The binder, an antibody Fv, covered a surface of the bacterial F0F1 ATP synthase epsilon subunit formed by β-strands and their adjoining loops, where nonpolar and charged side chains lay close together.

Target sequence: MDLLNITIITPESREEKLVATSLIVPLEDGYWGILPRHMNMVATMKSGKITAKTEKGELVYNVSDGWIEVFHDRIIILTTDFKKVQ

Starting Fv sequence: VH: EVQLVESGAEVKKPGASVKVSCKASGYTFPAAIIHWVRQAPGQRLEWMGWIFLYLDFKKYSQKFQDRVTITRDTSASTAYMELSSLRSEDTAIYYCARRQVYGGRGGSPQFYYALHYWGQGTLVTVSS VL: QSALTQPASVSGSPGQSITISCTGTSSDIGGDNEISWFQQHPGKAPKLMLYDGGRPSSGVSSRFSGSKSGNTASLTISGLQAEDEADYYCSSEIAPYIFVFGGGTKLTVL

Structure prediction before any mutation:
């Protein structure tokens, strides 16, 4: 089964790693859905919520402005701050 | 076309500091991560750290973290690498490098995942 | 600190094929790490030849190919030409935006 391997990083090197079946992120133009085998991309991310669907349920994080990179099934999110909502 | 232009060669004494600049041009979106890599004579390439030009994100290699400071001037699209407490073994060519993060024509993204763009290199010589 | 192992030198004759190896630990090469190969002529900055394990950079001849098996990445140059004489470096992205390089291989074309 193809899964997304997600890493969220802050400038203070606080880091969160997730394994998910899908990810929704707040890009400049609106919310963007990412599934496994998504095309490679980079984009500027704005403040908002990211939503990751995992085997055990949905995880939601508030994020600040940042950057997202999708390379194969690897996702790297750079954000100035993040906090798990639940 | 993306270009990285570095400042000129420098000669320093042991114990001094050097600050090398790297100006990015020919590319306006999306914002870039600038890496610093050095190469002593006859030696391998060594990654030193990176900085994001448009947010205050940076990381240093463990080897250099006590002596390197990487900074930026976003309005000038310029990154800086300062190495302090210089020793003779710091004699090297210092490169800045980046990958293309977005630049497709006609709306199609163009994406290099590796270090495609390199500056011309700045020779720093540390001698008594 | 992690490092990748390459042979110090390799030689071949014009028209031959050669292979340069790049070996590391499973964490430094063996996973899904992004592996790149660089060519460096004397006095010049490195030039990206292959990325993502074997994709050619723009303008790079199809004579250059890459592969990975286990903890070893390989660069193969077919149809050797005099201008291929240079130093060759592999690299791996071992963590987000963190790179390690091989020690470099001097290719001599005899």
């Amino acid at each position: 089964m193809d899964l997304l391997n997600i890493t969220i990083i802050t400038p203070e090197s606080r880091e969160e790693k997730l394994v998910a079946t899908s990810l929704i992120v707040p890009l400049e133009d609106g919310y963007w859905g990412i599934l496994p085998r998504h095309m490679n991309m980079v984009a500027t991310m704005k403040s908002g919520k990211i939503t990751a669907k995992t085997e055990k349920g949905e995880l939601v994080y508030n994020v600040s402005d940042g950057w997202i990179e999708v390379f194969h099934d690897r996702i790297i999110i750079l954000t100035t701050d993040f906090k798990k909502v639940q | 076309e993306v270009q990285l232009v570095e400042s000129g060669a420098e000669v320093k004494k042991p114990g001094a500091s050097v600050k090398v600049s790297c100006k990015a041009s020919g590319y306006t979106f999306p914002a870039a991560i600038i890496h610093w890599v050095r190469q002593a004579p006859g030696q391998r390439l060594e990654w030193m750290g990176w900085i994001f030009l448009y947010l205050d994100f940076k990381k240093y290699s463990q080897k250099f973290q006590d002596r390197v400071t990487i900074t930026r001037d976003t309005s000038a699209s310029t990154a800086y690498m300062e190495l302090s407490s210089l020793r003779s073994e710091d004699t090297a060519i210092y490169y800045c490098a980046r990958r293309q993060v977005y630049g497709g024509r006609g709306g199609s993204p163009q994406f290099y995942y590796a270090l495609h763009y390199w500056g011309q290199g700045t020779l720093v010589t540390v001698s008594s | 600190q992690s490092a990748l192992t390459q042979p110090a030198s390799v030689s071949g004759s014009p028209g031959q094929s050669i292979t340069i190896s790049c070996t590391g630990t499973s964490s430094d090469i063996g996973g899904d790490n992004e592996i790149s190969w660089f060519q460096q002529h004397p006095g010049k900055a490195p030039k990206l030849m292959l990325y993502d394990g074997g994709r050619p950079s723009s303008g790079v001849s199809s004579r250059f190919s890459g592969s990975k098996s286990g903890n070893t990445a390989s660069l193969t140059i077919s149809g050797l030409q005099a201008e291929d004489e240079a130093d060759y470096y592999c690299s791996s992205e071992i963590a987000p935006y963190i790179f390690v390089f091989g020690g470099g291989t001097k290719l001599t074309v005899l």

Binder residues are marked HC (heavy chain) or LC (light chain), and numbering runs sequentially along each chain. All structures and effects reported here were computed, and none was measured. Each mutant was made from and compared with the parent sequence, the best design at that point, which changed only where stated.

Together, HC p.Phe111Leu and LC p.Tyr97Phe were predicted to make the Fv bind far worse. HC Phe111, in CDR-H3, had rested on target Asn40, Met41 and Val42. LC Tyr97, in CDR-L3, had contacted target Ile76 and Leu78 and hydrogen-bonded to Glu69. The substitutions removed an aromatic ring and a hydroxyl, but the mutant could not be placed reliably, leaving their separate effects unknown.

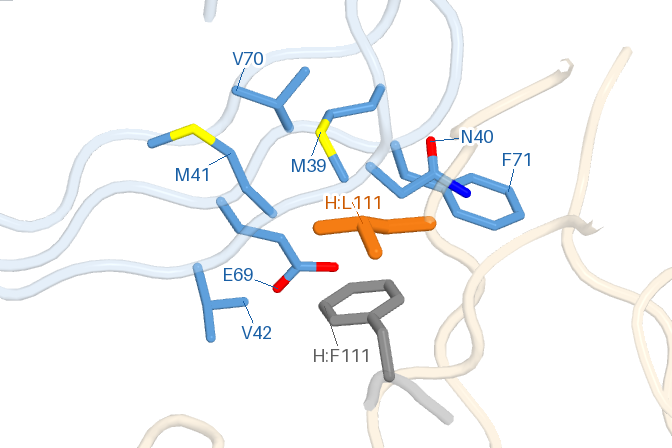
HC p.Phe111Leu is overlaid on the parent pose near target Asn40, Met41, Val42 and Phe71, with the old side chain gray, the new one orange and target residues blue. Dashes in these pictures mark polar contacts in a single prediction; the text goes by what most predictions agree on, which may be fewer bonds.

The mutant carrying HC p.Phe29Tyr, HC p.Phe52Asn and HC p.Tyr102Ala showed essentially no change in computed affinity. In CDR-H2, the smaller HC Asn52 gave up most of the ring's contact with target Trp67, while the other two positions remained peripheral. New contacts may have compensated, including HC Leu55 against target Leu78 and a salt bridge from HC Arg105 to target Asp29.

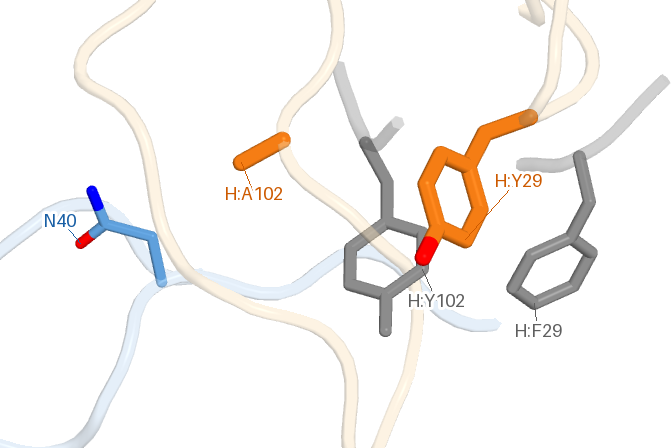
HC p.Phe29Tyr and HC p.Tyr102Ala are shown with target Asn40, the parent overlaid on the mutant pose.

With HC p.Pro109Tyr, the modelled hold on the target tightened. This CDR-H3 proline had only grazed target Met39, whereas tyrosine formed a main-chain hydrogen bond with the backbone of target Val42. HC Tyr54, Gln110 and Phe111 gained contacts with target Thr44, Met39 and Phe71, respectively. Tyrosine probably favored a loop shape that lay well against the target strand. The mutant became the parent sequence.

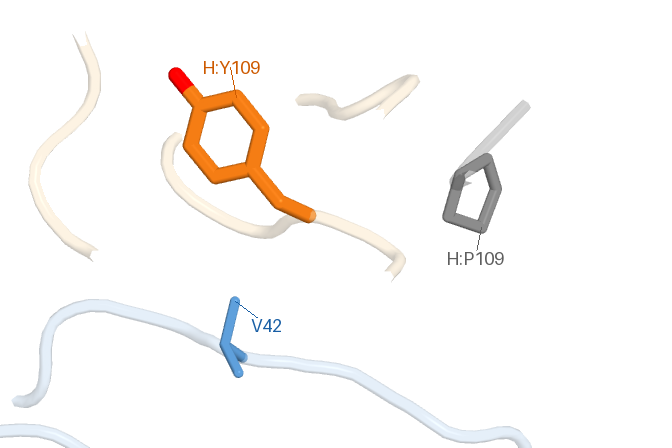
HC p.Pro109Tyr is shown beside target Val42, the parent overlaid on the mutant pose.

Once HC p.Tyr109Ile was in the sequence, predicted affinity was lower. Isoleucine leaned against target Val42 without the backbone hydrogen bond, and HC Tyr54 and Phe111 lost contact with target Thr44 and Asn40, respectively. Nonpolar contact apparently could not replace the main-chain pairing.

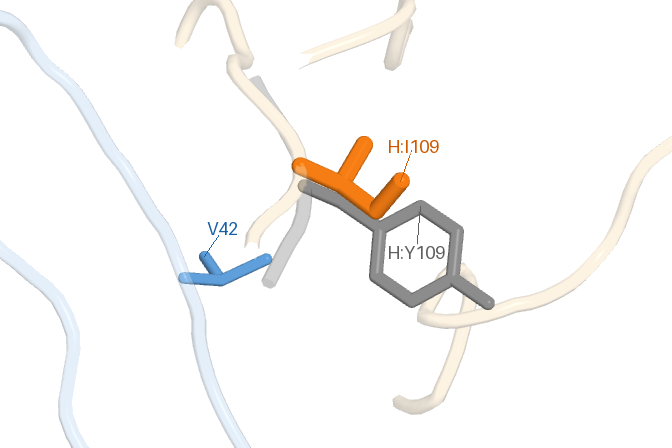
HC p.Tyr109Ile is shown beside target Val42.

Combining HC p.Leu55Tyr with HC p.Tyr109Thr was predicted to weaken binding. HC Leu55 had fitted against target Gly66, which the larger tyrosine only brushed, and HC Thr109 made no lasting contact. The Fv shifted, giving up the contacts that had arrived with HC Tyr109. Loss of the backbone bond was again a plausible cause, although neither substitution was isolated.

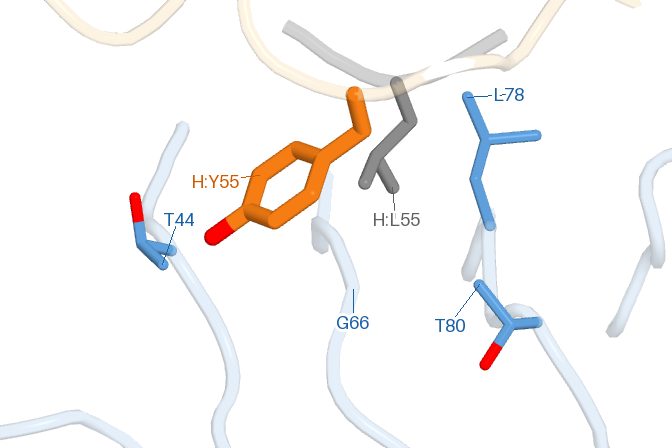
HC p.Leu55Tyr is shown near target Thr44, Gly66, Leu78 and Thr80.

Mutant HC p.Tyr109Leu, assessed against the target, showed a loss in computed affinity. Leucine touched target Met41 and Val42 but also lacked the backbone bond. Isoleucine, threonine and leucine all have the amide hydrogen that proline lacks, so removing proline did not seem sufficient. The tyrosine side chain itself probably helped to position the loop.

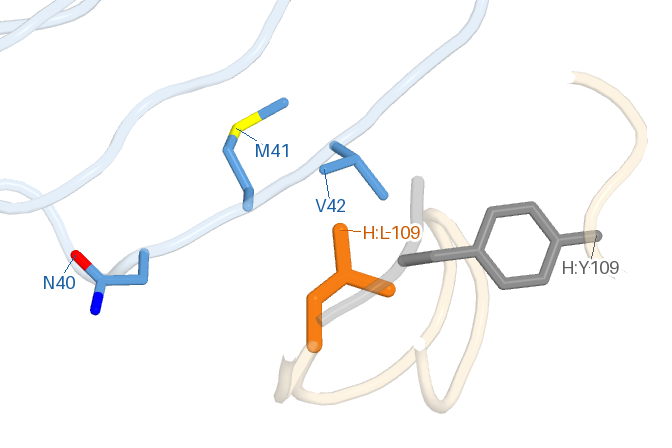
HC p.Tyr109Leu is shown with target Asn40, Met41 and Val42, the parent overlaid on the mutant pose.

With HC p.Gly107Leu, HC p.Phe111Leu and LC p.Tyr97Gln, the predicted hold loosened greatly. HC Phe111 had spanned target Asn40 to Val42, Glu69 and Phe71, whereas leucine only skimmed Asn40 and Met41. LC Gln97 kept the hydrogen bond to target Glu69 but left Ile76 and Leu78, and HC Leu107 made little contact. The Fv moved, losing both the HC Tyr109 backbone bond and the salt bridge from HC Arg99 to target Glu69. The damage could not be assigned to one substitution.

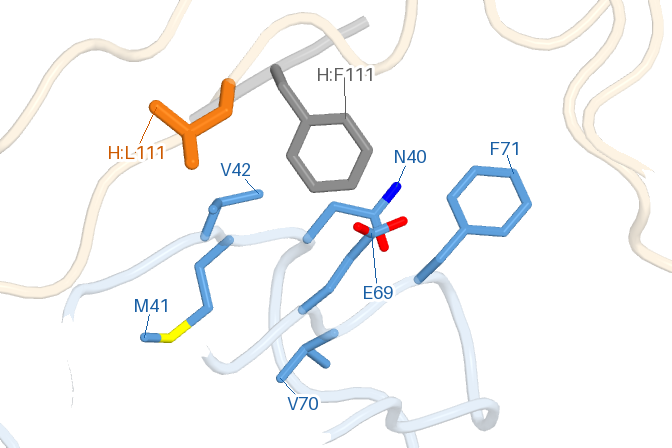
HC p.Phe111Leu is shown among target Asn40, Met41, Val42, Glu69 and Phe71.

Once HC p.Pro30Arg and HC p.Tyr113Asn were introduced, expected affinity was higher. In CDR-H1, HC Pro30 had lain against target Trp67, and the long, positive arginine instead formed a salt bridge with target Glu28. In CDR-H3, HC Asn113 kept contact with target Phe71 but gave up the tyrosine's packing and hydrogen bond with Arg74. The new charge pair may have outweighed these losses, although the substitutions were not tested apart. Both entered the parent sequence.

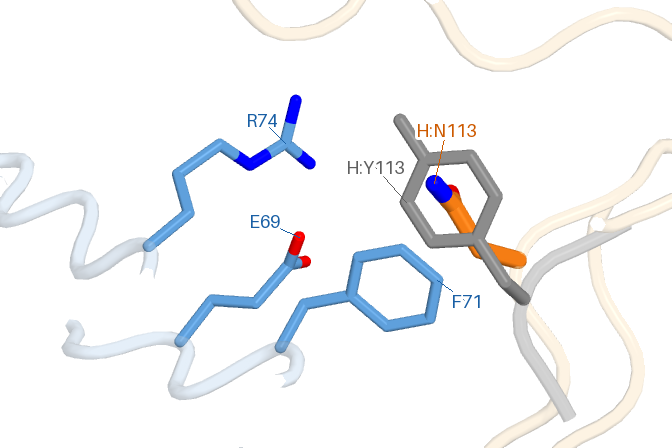
HC p.Tyr113Asn is shown near target Glu69, Phe71 and Arg74.

The pair HC p.Phe57Glu and LC p.Asp52Tyr was predicted to make the Fv bind much more weakly. HC Phe57, in CDR-H2, had covered target Thr10, Pro11, Leu78, Thr79 and Thr80, and LC Asp52, in CDR-L2, had hydrogen-bonded to target His72. No dependable binding geometry emerged for the mutant. Burying a carboxylate on that uncharged patch would probably be costly, but the LC substitution may also have contributed.

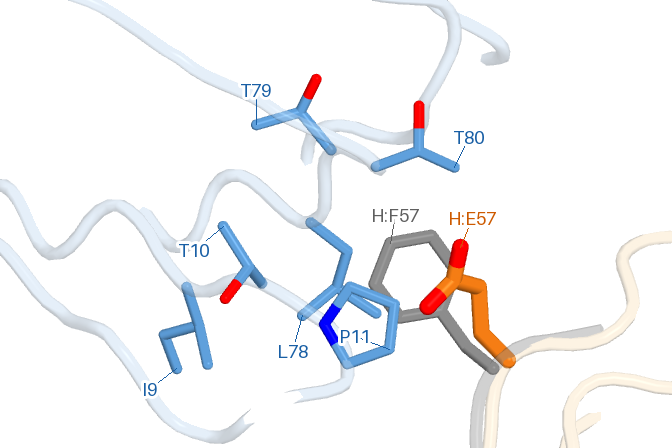
HC p.Phe57Glu is overlaid on the parent pose near target Thr10, Pro11, Leu78, Thr79 and Thr80.

The mutant combining HC p.Tyr54Gly, LC p.Pro96Asp and LC p.Tyr97Leu showed a large loss in computed affinity. HC Gly54 lost a marginal contact with target Thr44, and LC Asp96 scarcely reached target Ile76, on which proline had rested. LC Leu97 met target Trp67 but no longer hydrogen-bonded to Glu69, which now lay near the similarly charged LC Glu93. Any of the substitutions could have contributed.

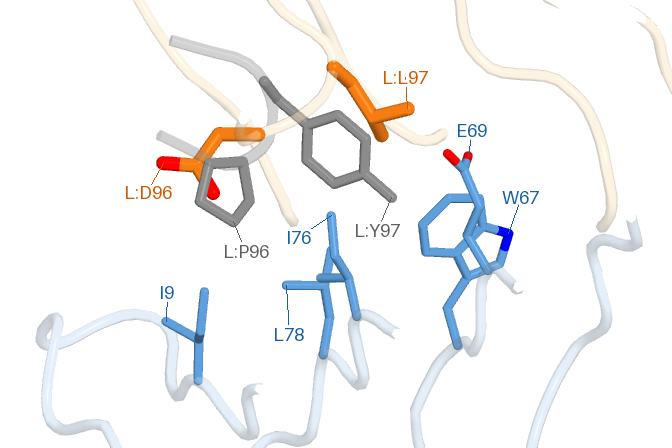
LC p.Tyr97Leu and LC p.Pro96Asp are shown with target Ile9, Trp67, Glu69, Ile76 and Leu78.

With LC p.Asp32Tyr, LC p.Arg55Lys and LC p.Pro96Asp, the modelled hold loosened sharply. LC Tyr32, in CDR-L1, gained contacts with target His72 and Asp73, LC Lys55 had no stable partner on the target, and LC Asp96 still touched target Ile76. The contacts alone did not explain the loss, though aspartate placed a charge beside a nonpolar side chain and removed proline's restraint on CDR-L3.

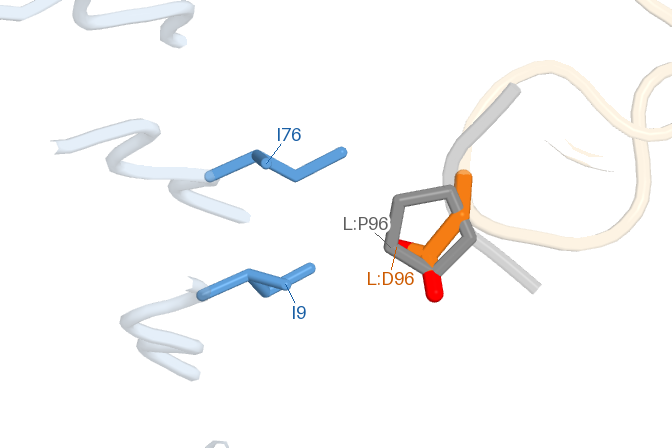
LC p.Pro96Asp is shown beside target Ile9 and Ile76.

Once LC p.Tyr97Gln was introduced alone, predicted affinity was far lower. Glutamine preserved the hydrogen bond to target Glu69 but lost contact with Ile76. The Fv shifted, and HC Phe111, HC Asn113 and LC Glu34 all came away from target Phe71. The hydrogen bond was therefore insufficient, and nonpolar bulk at this position may have helped to seat both chains.

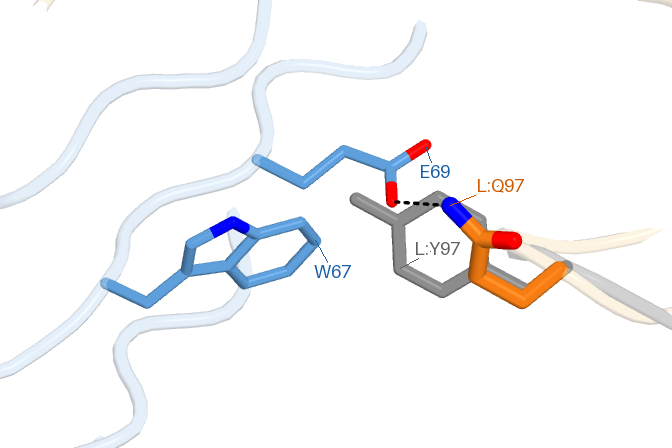
LC p.Tyr97Gln is shown with target Trp67 and Glu69, the parent overlaid on the mutant pose.

HC p.Gly103Arg was predicted to make the Fv bind far worse. Neither residue made sustained contact with the target, so the contacts offered no explanation. Glycine permits backbone angles that other residues disfavor, and CDR-H3 may have needed that freedom.

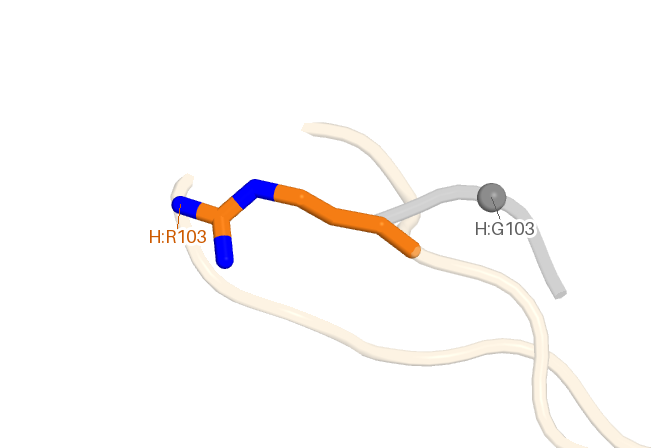
HC p.Gly103Arg is shown with no target residue close enough to be drawn.

The mutant with LC p.Asp32Tyr and LC p.Pro96Asp showed a steep drop in computed affinity. LC Tyr32 lay against target His72 and LC Asp96 against target Ile76, while HC Asn113 lost contact with target Phe71. The earlier loss thus recurred without LC p.Arg55Lys. LC Asp96 was now common to three much poorer mutants, which suggested that it fitted this nonpolar site badly.

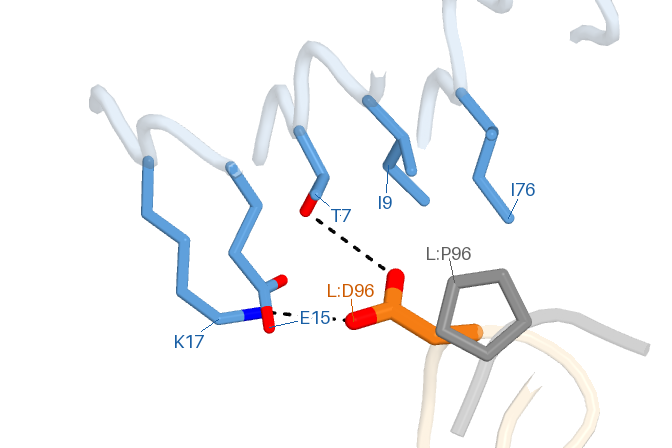
LC p.Pro96Asp is shown near target Thr7, Ile9, Glu15, Lys17 and Ile76.

With HC p.Ala31Ile, HC p.Ser108Val and LC p.Tyr97Leu, the predicted hold tightened. Where the smaller residues had made only glancing contacts, HC Ile31 settled on target Ala43 and HC Val108 on target Trp32 and Met41. HC Arg30 added a backbone hydrogen bond to target Thr44. LC Leu97 again traded the bond to target Glu69 for contact with Trp67, and LC Glu93 again approached that target glutamate. Added nonpolar burial plausibly outweighed these costs, though no single substitution could be credited. All three were carried into the parent sequence.

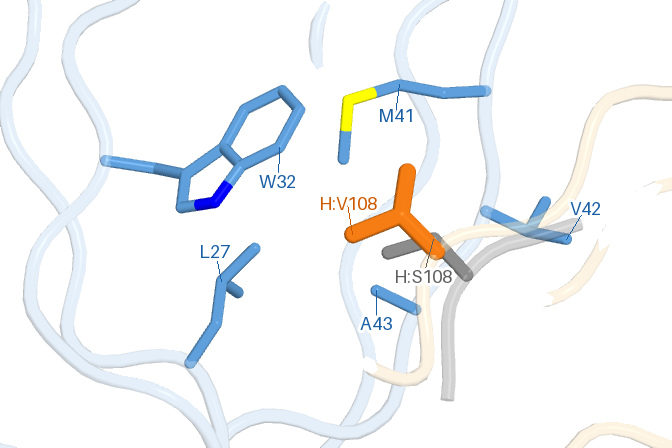
HC p.Ser108Val is shown among target Leu27, Trp32, Met41, Val42 and Ala43.

Once LC p.Asp32Tyr was added alone, expected affinity was about the same. LC Asp32 had contacted target His72 in this parent sequence, whereas tyrosine only brushed Phe71. HC Tyr54 regained target Thr44, and LC Pro96 lost target Arg74. Although the background differed, this tolerance pointed further to LC p.Pro96Asp as the source of the earlier losses.

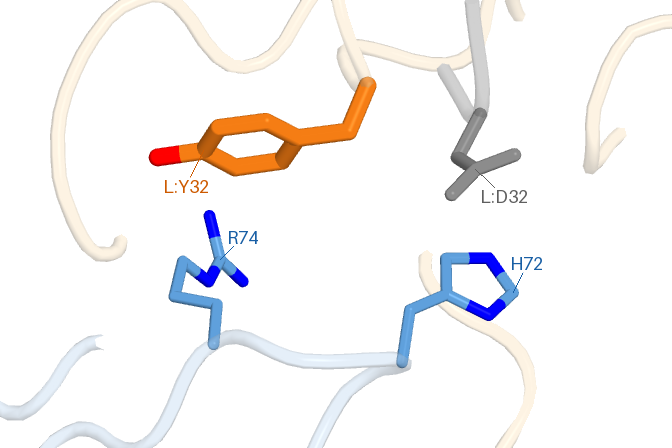
LC p.Asp32Tyr is shown near target His72 and Arg74.

The best design overall carried HC p.Pro30Arg, HC p.Ala31Ile, HC p.Ser108Val, HC p.Pro109Tyr, HC p.Tyr113Asn and LC p.Tyr97Leu. Its interface was modelled with confidence, and it was predicted to bind far better than the starting Fv.

Best Fv sequence: VH: EVQLVESGAEVKKPGASVKVSCKASGYTFRIAIIHWVRQAPGQRLEWMGWIFLYLDFKKYSQKFQDRVTITRDTSASTAYMELSSLRSEDTAIYYCARRQVYGGRGGVYQFYNALHYWGQGTLVTVSS VL: QSALTQPASVSGSPGQSITISCTGTSSDIGGDNEISWFQQHPGKAPKLMLYDGGRPSSGVSSRFSGSKSGNTASLTISGLQAEDEADYYCSSEIAPLIFVFGGGTKLTVL

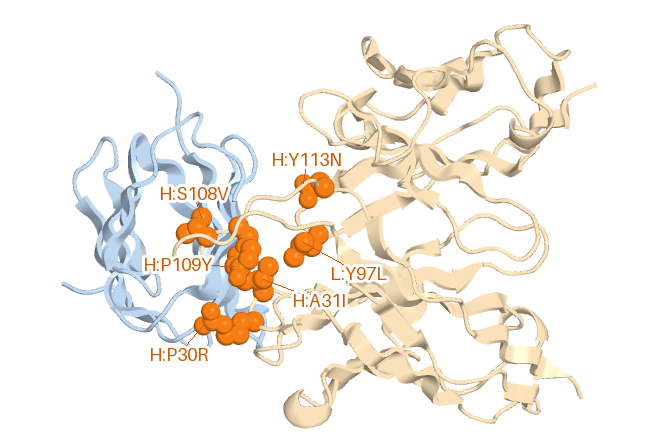
The whole complex is shown with the target pale blue, the binder pale orange and the side chains that differ from the start as orange spheres.

The predictions favored broad nonpolar coverage of the target's strands, with aromatic rings at HC Phe57, on the target patch around Pro11 and Leu78, and at HC Phe111, between target Val42 and Phe71. The clearest single preference was for HC Tyr109, whose backbone paired with target Val42. Aliphatic side chains at HC Ile31, HC Val108 and LC Leu97 were favored as a group, against target Ala43, Trp32, Met41 and Trp67. Complementary charges completed the interface, pairing HC Arg30 with target Glu28, HC Arg99 with target Glu69 and LC Glu93 with target Arg74.

The predictions argued directly against aliphatic replacements for HC Tyr109, glutamine at LC position 97 and arginine in place of HC Gly103. On the evidence of combined substitutions only, they also favored keeping the ring at HC Phe111 and avoiding acidic residues in place of HC Phe57 and LC Pro96.